Interviewer: A histidine in a loop sits at the centre of this site, on a pentapeptide repeat-containing protein from Flavobacteriaceae. The target's sequence is: MNDSENKTISEFISAYKNGQRKFANWNFNEDNSVEGLDLQNIHFEECFLFLNLRNTNLANAKFITCNIKTADFRGANMTNAIIKNCRVEGVMFKGAITDQLVFKENYCHSTTVGQDDFETFFKETDID

The starting binder is a nanobody: EVQLVESGGGLVQAGGSLRLSCVASGIILSKSINAWYRQPPGNERDWVATILKTKLTYADSVKGRFTVSRDNAKNTLYLQMNSLEPEDTATYYCWDDRNRIWGQGTLVTVSS

Predicted structure:
């Protein structure tokens, strides 16, 4: 409905290259990809990020109050990243570097999940 | 093969009870977050209940009437549905989050 703003994947990539690090109210789906890109220090807030983040550099990235349902982080560098207050149904982390990743106050199928659940239920999946 | 198979649906009178089962093969339910969803005729799938280790959560519309449980030895997820109402009529699906797989669904019809 409200898709008339500068919210395309191309506009996002251009904004990041121009120095922007905080992105609020951006919406992407599975057809969008930033695979392999360097997006370190990026801060997403109130975004819908159902996109391909495989093998991205997301060191120190922040995902705050986002819907990241089915987001694909496989192989990504997520060192020191923060995922807080997000919807996390079906997210994939297999092969990601998750050293010092903070996973706090997230929601999966309407159930609050935290750091203990990350190690047990989210860090590895059977899906490649 | 990897699959989830629901059973136990059927026709029941309002006020009645049913127990749904979801048998998993090729995956281990206890390693995951499991949920029941339902799809009323002509509508989207709605969340019903979640089980994560010992945490159980329910949609407001079913709280107090429905109970989710899991038998890890049988690799089976259950939904006990009591005090059924016509608005509970739907196809019920189980979901395994770790493997991102749905079952085929089982139809529950609650008649007045």

How do they meet?

Designer: Every structure and binding outcome here is computed rather than measured. Numbering runs sequentially along each chain, with no antibody scheme. The histidine is target H109, surrounded by binder A35, Y37, W47, T50, W95 and D97. Nearby, binder I33 rests against target C108, F121 and F122.

Interviewer: Will the target be bound less tightly after K53S, in the binder's CDR2?

Designer: No, about equally tightly, by prediction. The lysine only grazes target F121, and serine makes no lasting contact, so little seems to be at stake. The baseline keeps K53.

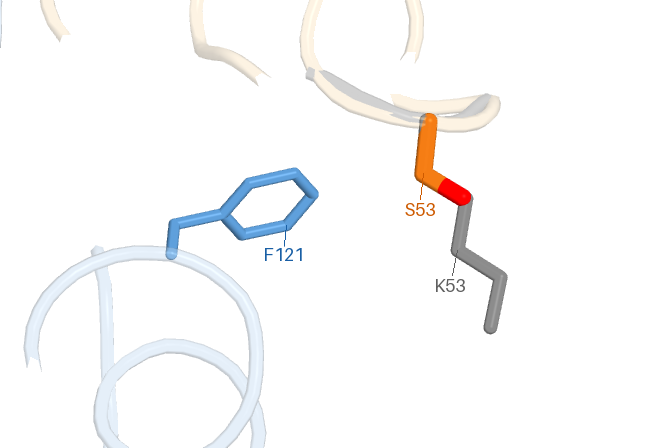
K53S beside target F121, with the old side chain gray, the new one orange and target residues blue. Throughout, dashed lines are the polar contacts of just the one model drawn; the text goes by what most predictions agree on, which may be fewer bonds.

Interviewer: True or false: L52V would cost the binder some binding.

Designer: False; it gains predicted binding. Leucine at this CDR2 position lies against target D117 and F121. Valine keeps F121 and trades D117 for T111 and V113, so its shorter, branched shape may fit better against that target strand. This mutant becomes the baseline.

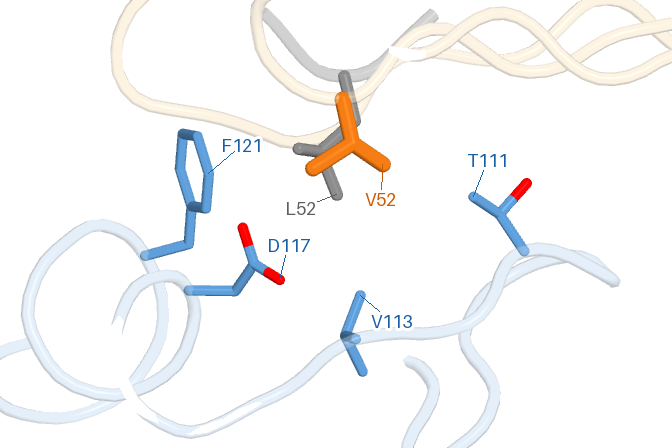
L52V with target T111, V113, D117 and F121.

Interviewer: Is binding preserved, improved or reduced following D97Q, in CDR3?

Designer: Sharply reduced, in the prediction. The aspartate touches target E89 and hydrogen-bonds to H109 and the backbone of G90. Glutamine is longer and uncharged, which may spoil that arrangement, but the mutant has no reliable bound position to inspect. D97 stays.

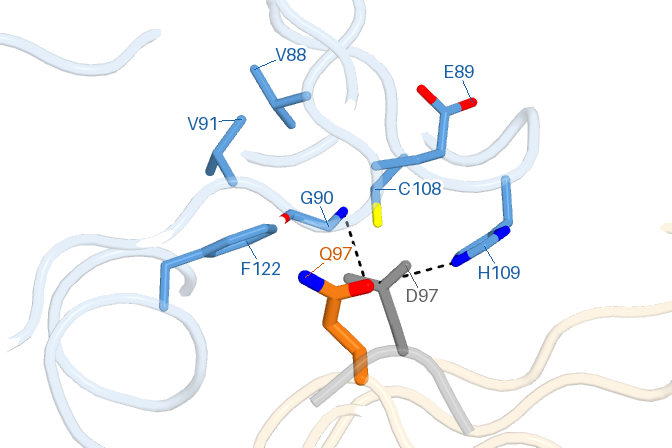
D97Q with target E89, G90, V91 and H109.

Interviewer: How does D97T alter the way the binder recognises the target?

Designer: Predicted recognition worsens greatly, and the binder's placement becomes uncertain. Threonine can hydrogen-bond, but its hydroxyl probably cannot bridge target G90 and H109 as the carboxylate does.

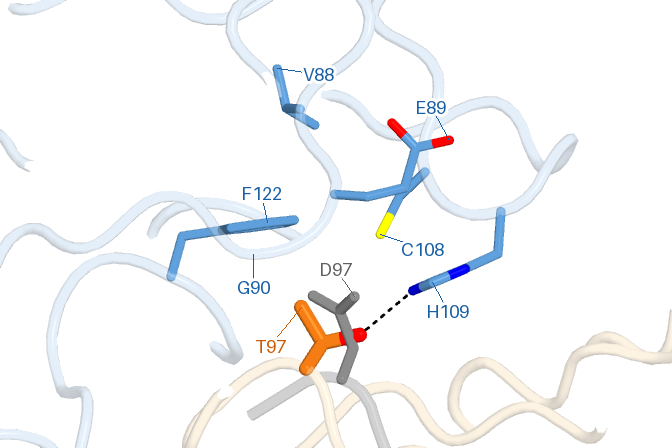
D97T with target E89, G90 and H109.

Interviewer: Should D97A be avoided?

Designer: Yes, modelled binding drops steeply, and no trustworthy complex emerges. Alanine's methyl group can make neither of the aspartate's hydrogen bonds. Since it is small, crowding alone is unlikely to explain this position's sensitivity.

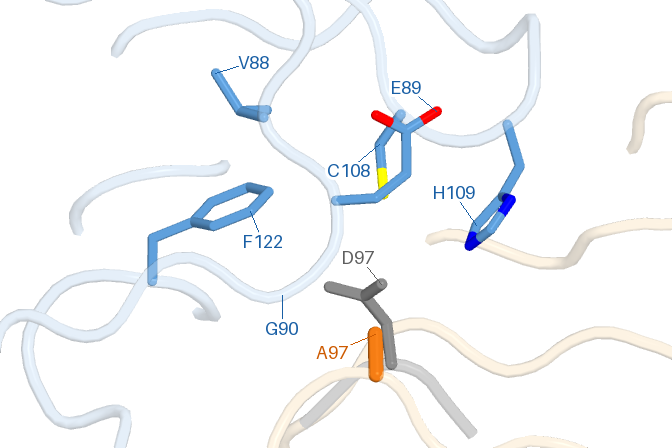
D97A with target E89, G90 and H109.

Interviewer: Does the D97S mutant represent an improvement?

Designer: No, a large predicted regression, again without a dependable placement. Serine is polar, but it lacks the reach and charge that seem to suit target G90 and H109.

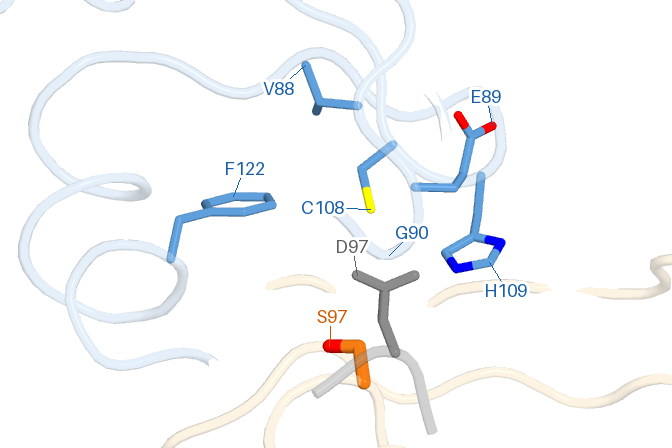
D97S with target E89, G90 and H109.

Interviewer: Will the target be bound less tightly after I33L, in CDR1?

Designer: Yes, far less tightly, as computed. Isoleucine nestles against target C108, F121 and F122, whereas the leucine mutant cannot be placed with confidence. The two residues differ only in branching, which suggests that this hydrophobic patch selects for shape. I33 stays.

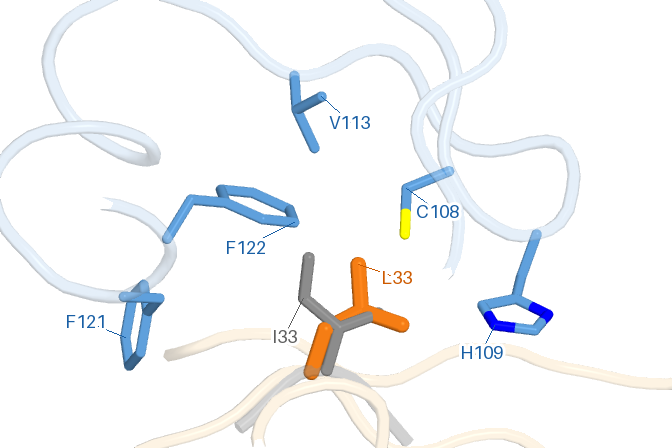
I33L with target C108, F121 and F122.

Interviewer: True or false: V52I would cost some binding.

Designer: True, some predicted binding is lost. Isoleucine still meets target T111 and F121 but loses V113. With leucine also behind valine, the smaller side chain appears to fit best, and the baseline keeps it.

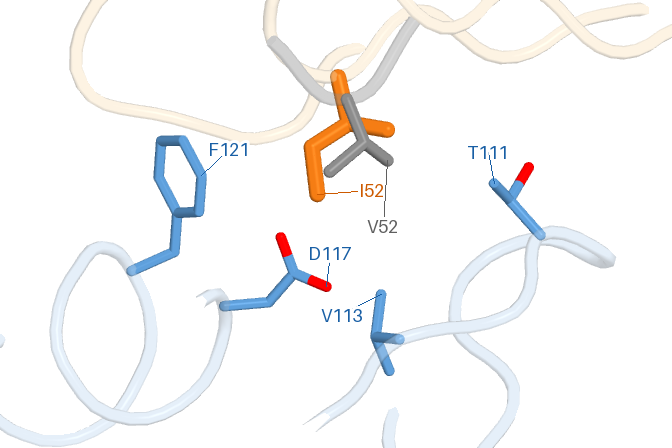
V52I with target T111, V113, D117 and F121.

Interviewer: Is binding preserved, improved or reduced following A35S, in CDR1?

Designer: Greatly reduced, by prediction. Alanine sits directly against target H109. An added hydroxyl might crowd that ring or be buried without a partner, though the mutant's complex is too uncertain to tell. A35 stays.

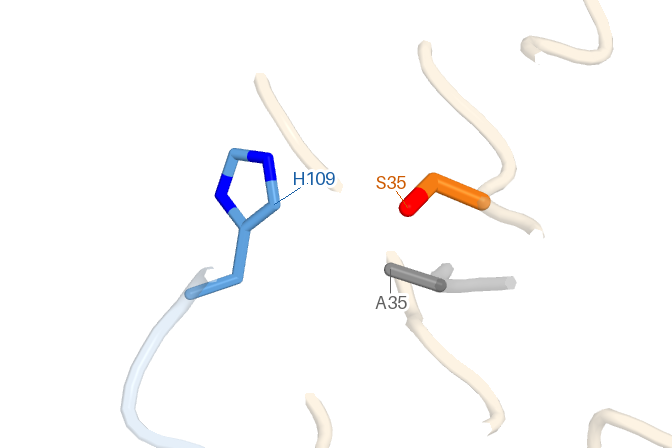
A35S with target H109.

Interviewer: How does D97L alter recognition?

Designer: Modelled recognition is much worse, with no convincing bound arrangement. Leucine branches like aspartate, but its side chain cannot hydrogen-bond to target G90 or H109. Taken together, the replacements point to a need for the carboxylate itself.

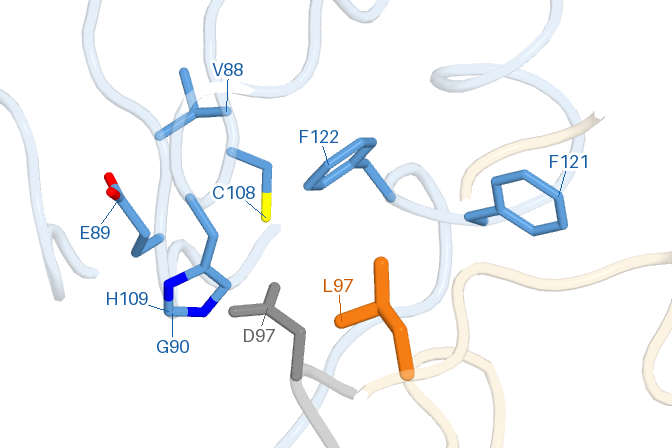
D97L with target E89, G90, H109 and F121.

Interviewer: Should S32P, in CDR1, be avoided?

Designer: Yes, predicted binding falls heavily, and where the binder sits becomes unclear. Serine only brushes target F121, so its contacts don't explain this. Proline may force an unsuitable backbone shape beside binder I33. The baseline keeps S32.

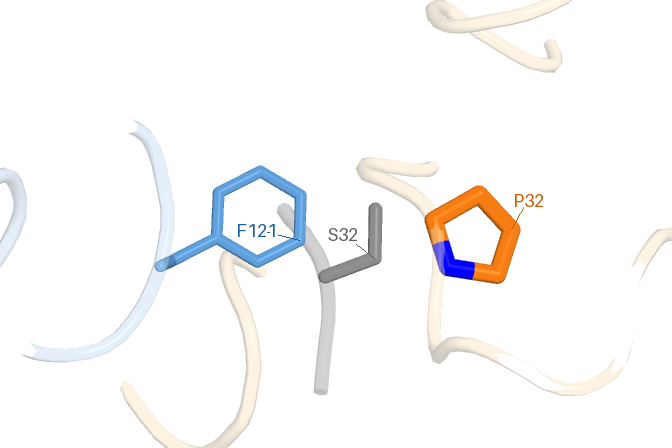
S32P with target F121.

Interviewer: Does K31R, next door, represent an improvement?

Designer: No; expected binding is about the same. Both positively charged side chains merely skim target T120 and F121. Elsewhere, binder R98 gains contact with target T125, to no clear benefit. K31 stays.

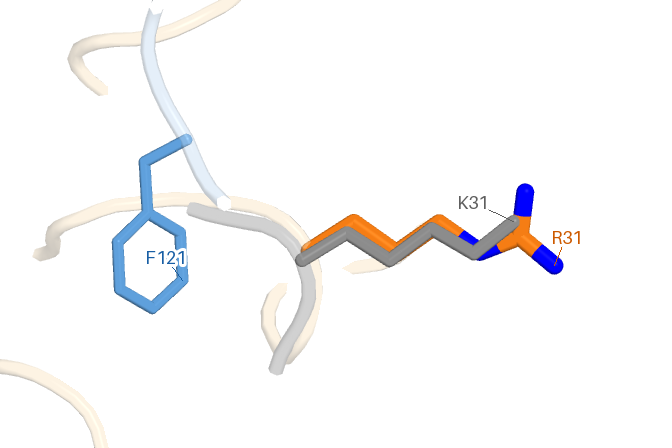
K31R with target F121.

Interviewer: Will the target be bound less tightly after R98F, in CDR3?

Designer: Yes, much less tightly, in the prediction. In the baseline, arginine lightly touches target T120 and the stretch from E124 to I127. Phenylalanine settles against E124 and T125, but gives up a positive charge that probably suits the acidic E124 and D126. Closer contact need not mean better chemistry, and R98 stays.

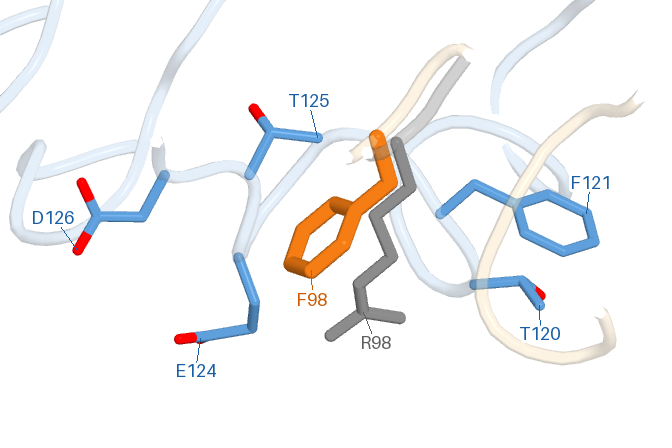
R98F with target T120, F121, E124, T125 and D126.

Interviewer: True or false: S32F would cost some binding.

Designer: True, and the computed loss is large. Phenylalanine grazes target F121 just as serine does, while binder T50 stops resting against target H109. The bulky ring may shift how the binder sits. Serine remains.

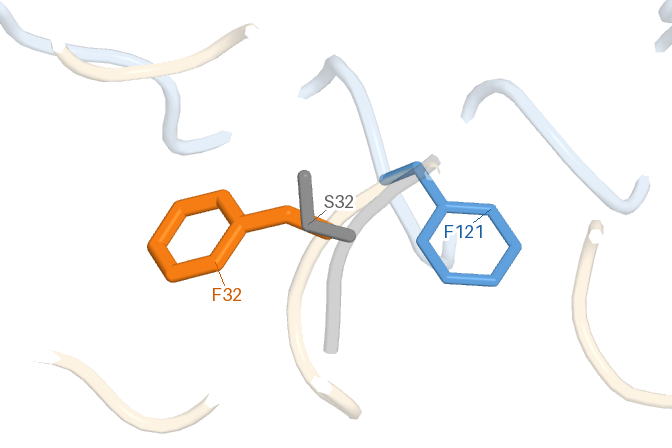
S32F with target F121.

Interviewer: Is binding preserved, improved or reduced following N99K, in CDR3?

Designer: Improved, by prediction. The baseline's asparagine hardly reaches target I127, whereas lysine hydrogen-bonds to the backbone of D126. Binder D97 also gains contact with target C108, and binder R98 now leans on target F121 and hydrogen-bonds to the backbone of V91. Extra positive charge near the target's acidic tail may help seat the whole loop. K99 joins V52 in the baseline.

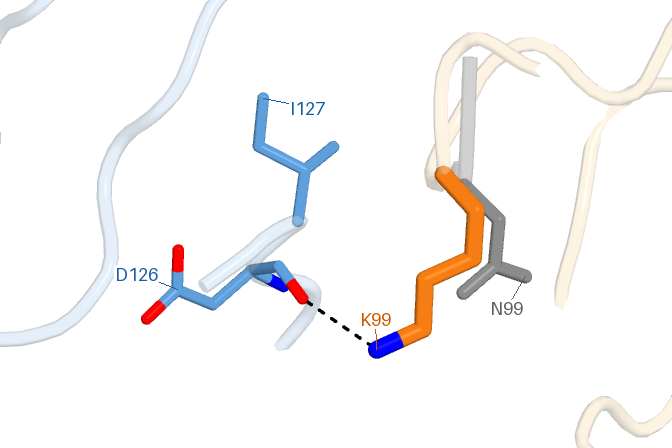
N99K with target D126 and I127.

Interviewer: How does W95H, also in CDR3, alter recognition?

Designer: Predicted recognition improves. Tryptophan both touches target H109 and hydrogen-bonds to it, while histidine keeps the contact without the bond. The contacts therefore don't explain the gain, though a smaller ring may fit more easily. This change enters the baseline too.

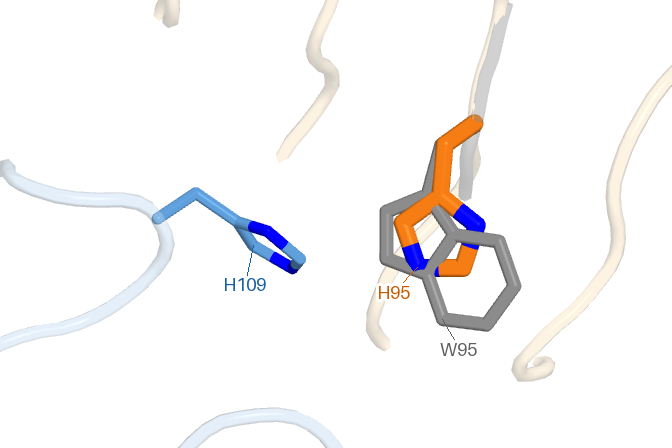
W95H with target H109.

Interviewer: Which design comes out best overall?

Designer: L52V+W95H+N99K, with far better predicted binding than the start and a confidently modelled interface. Its sequence is: EVQLVESGGGLVQAGGSLRLSCVASGIILSKSINAWYRQPPGNERDWVATIVKTKLTYADSVKGRFTVSRDNAKNTLYLQMNSLEPEDTATYYCHDDRKRIWGQGTLVTVSS

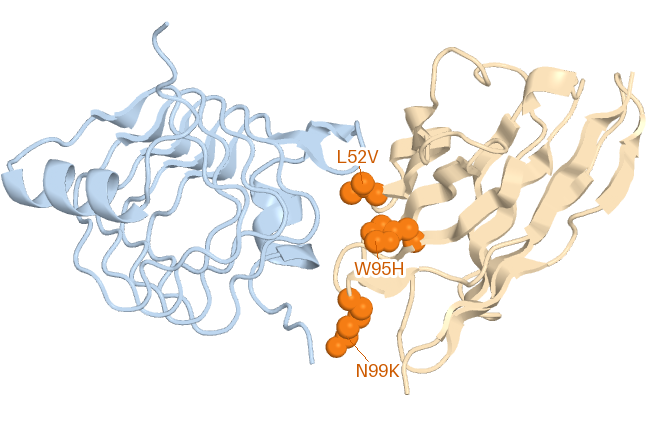
The whole final complex, target pale blue and binder pale orange, with the side chains of L52V+W95H+N99K as orange spheres.

Interviewer: What does this target want from a binder?

Designer: The predictions favor a close-fitting enclosure for target H109. On the binder, that means aspartate at 97 to bridge it to target G90, alanine at 35, and histidine over tryptophan at 95. Binder Y37, W47 and T50 add hydrogen bonds to H109 or its backbone, though no mutant tests them.

Around target F121, they favor hydrophobic side chains of a particular shape: isoleucine at binder 33 and valine at 52. Toward the acidic tail, they favor positive charge, with arginine at binder 98 and lysine at 99, which forms a salt bridge with target D128 in the final model.

They argue against replacing binder D97, and against leucine at 33, serine at 35, a larger side chain at 52 or phenylalanine at 98. K31R and K53S are tolerated, but light contact does not make a position free to change: at binder 32, the predictions strongly favor serine over proline or phenylalanine.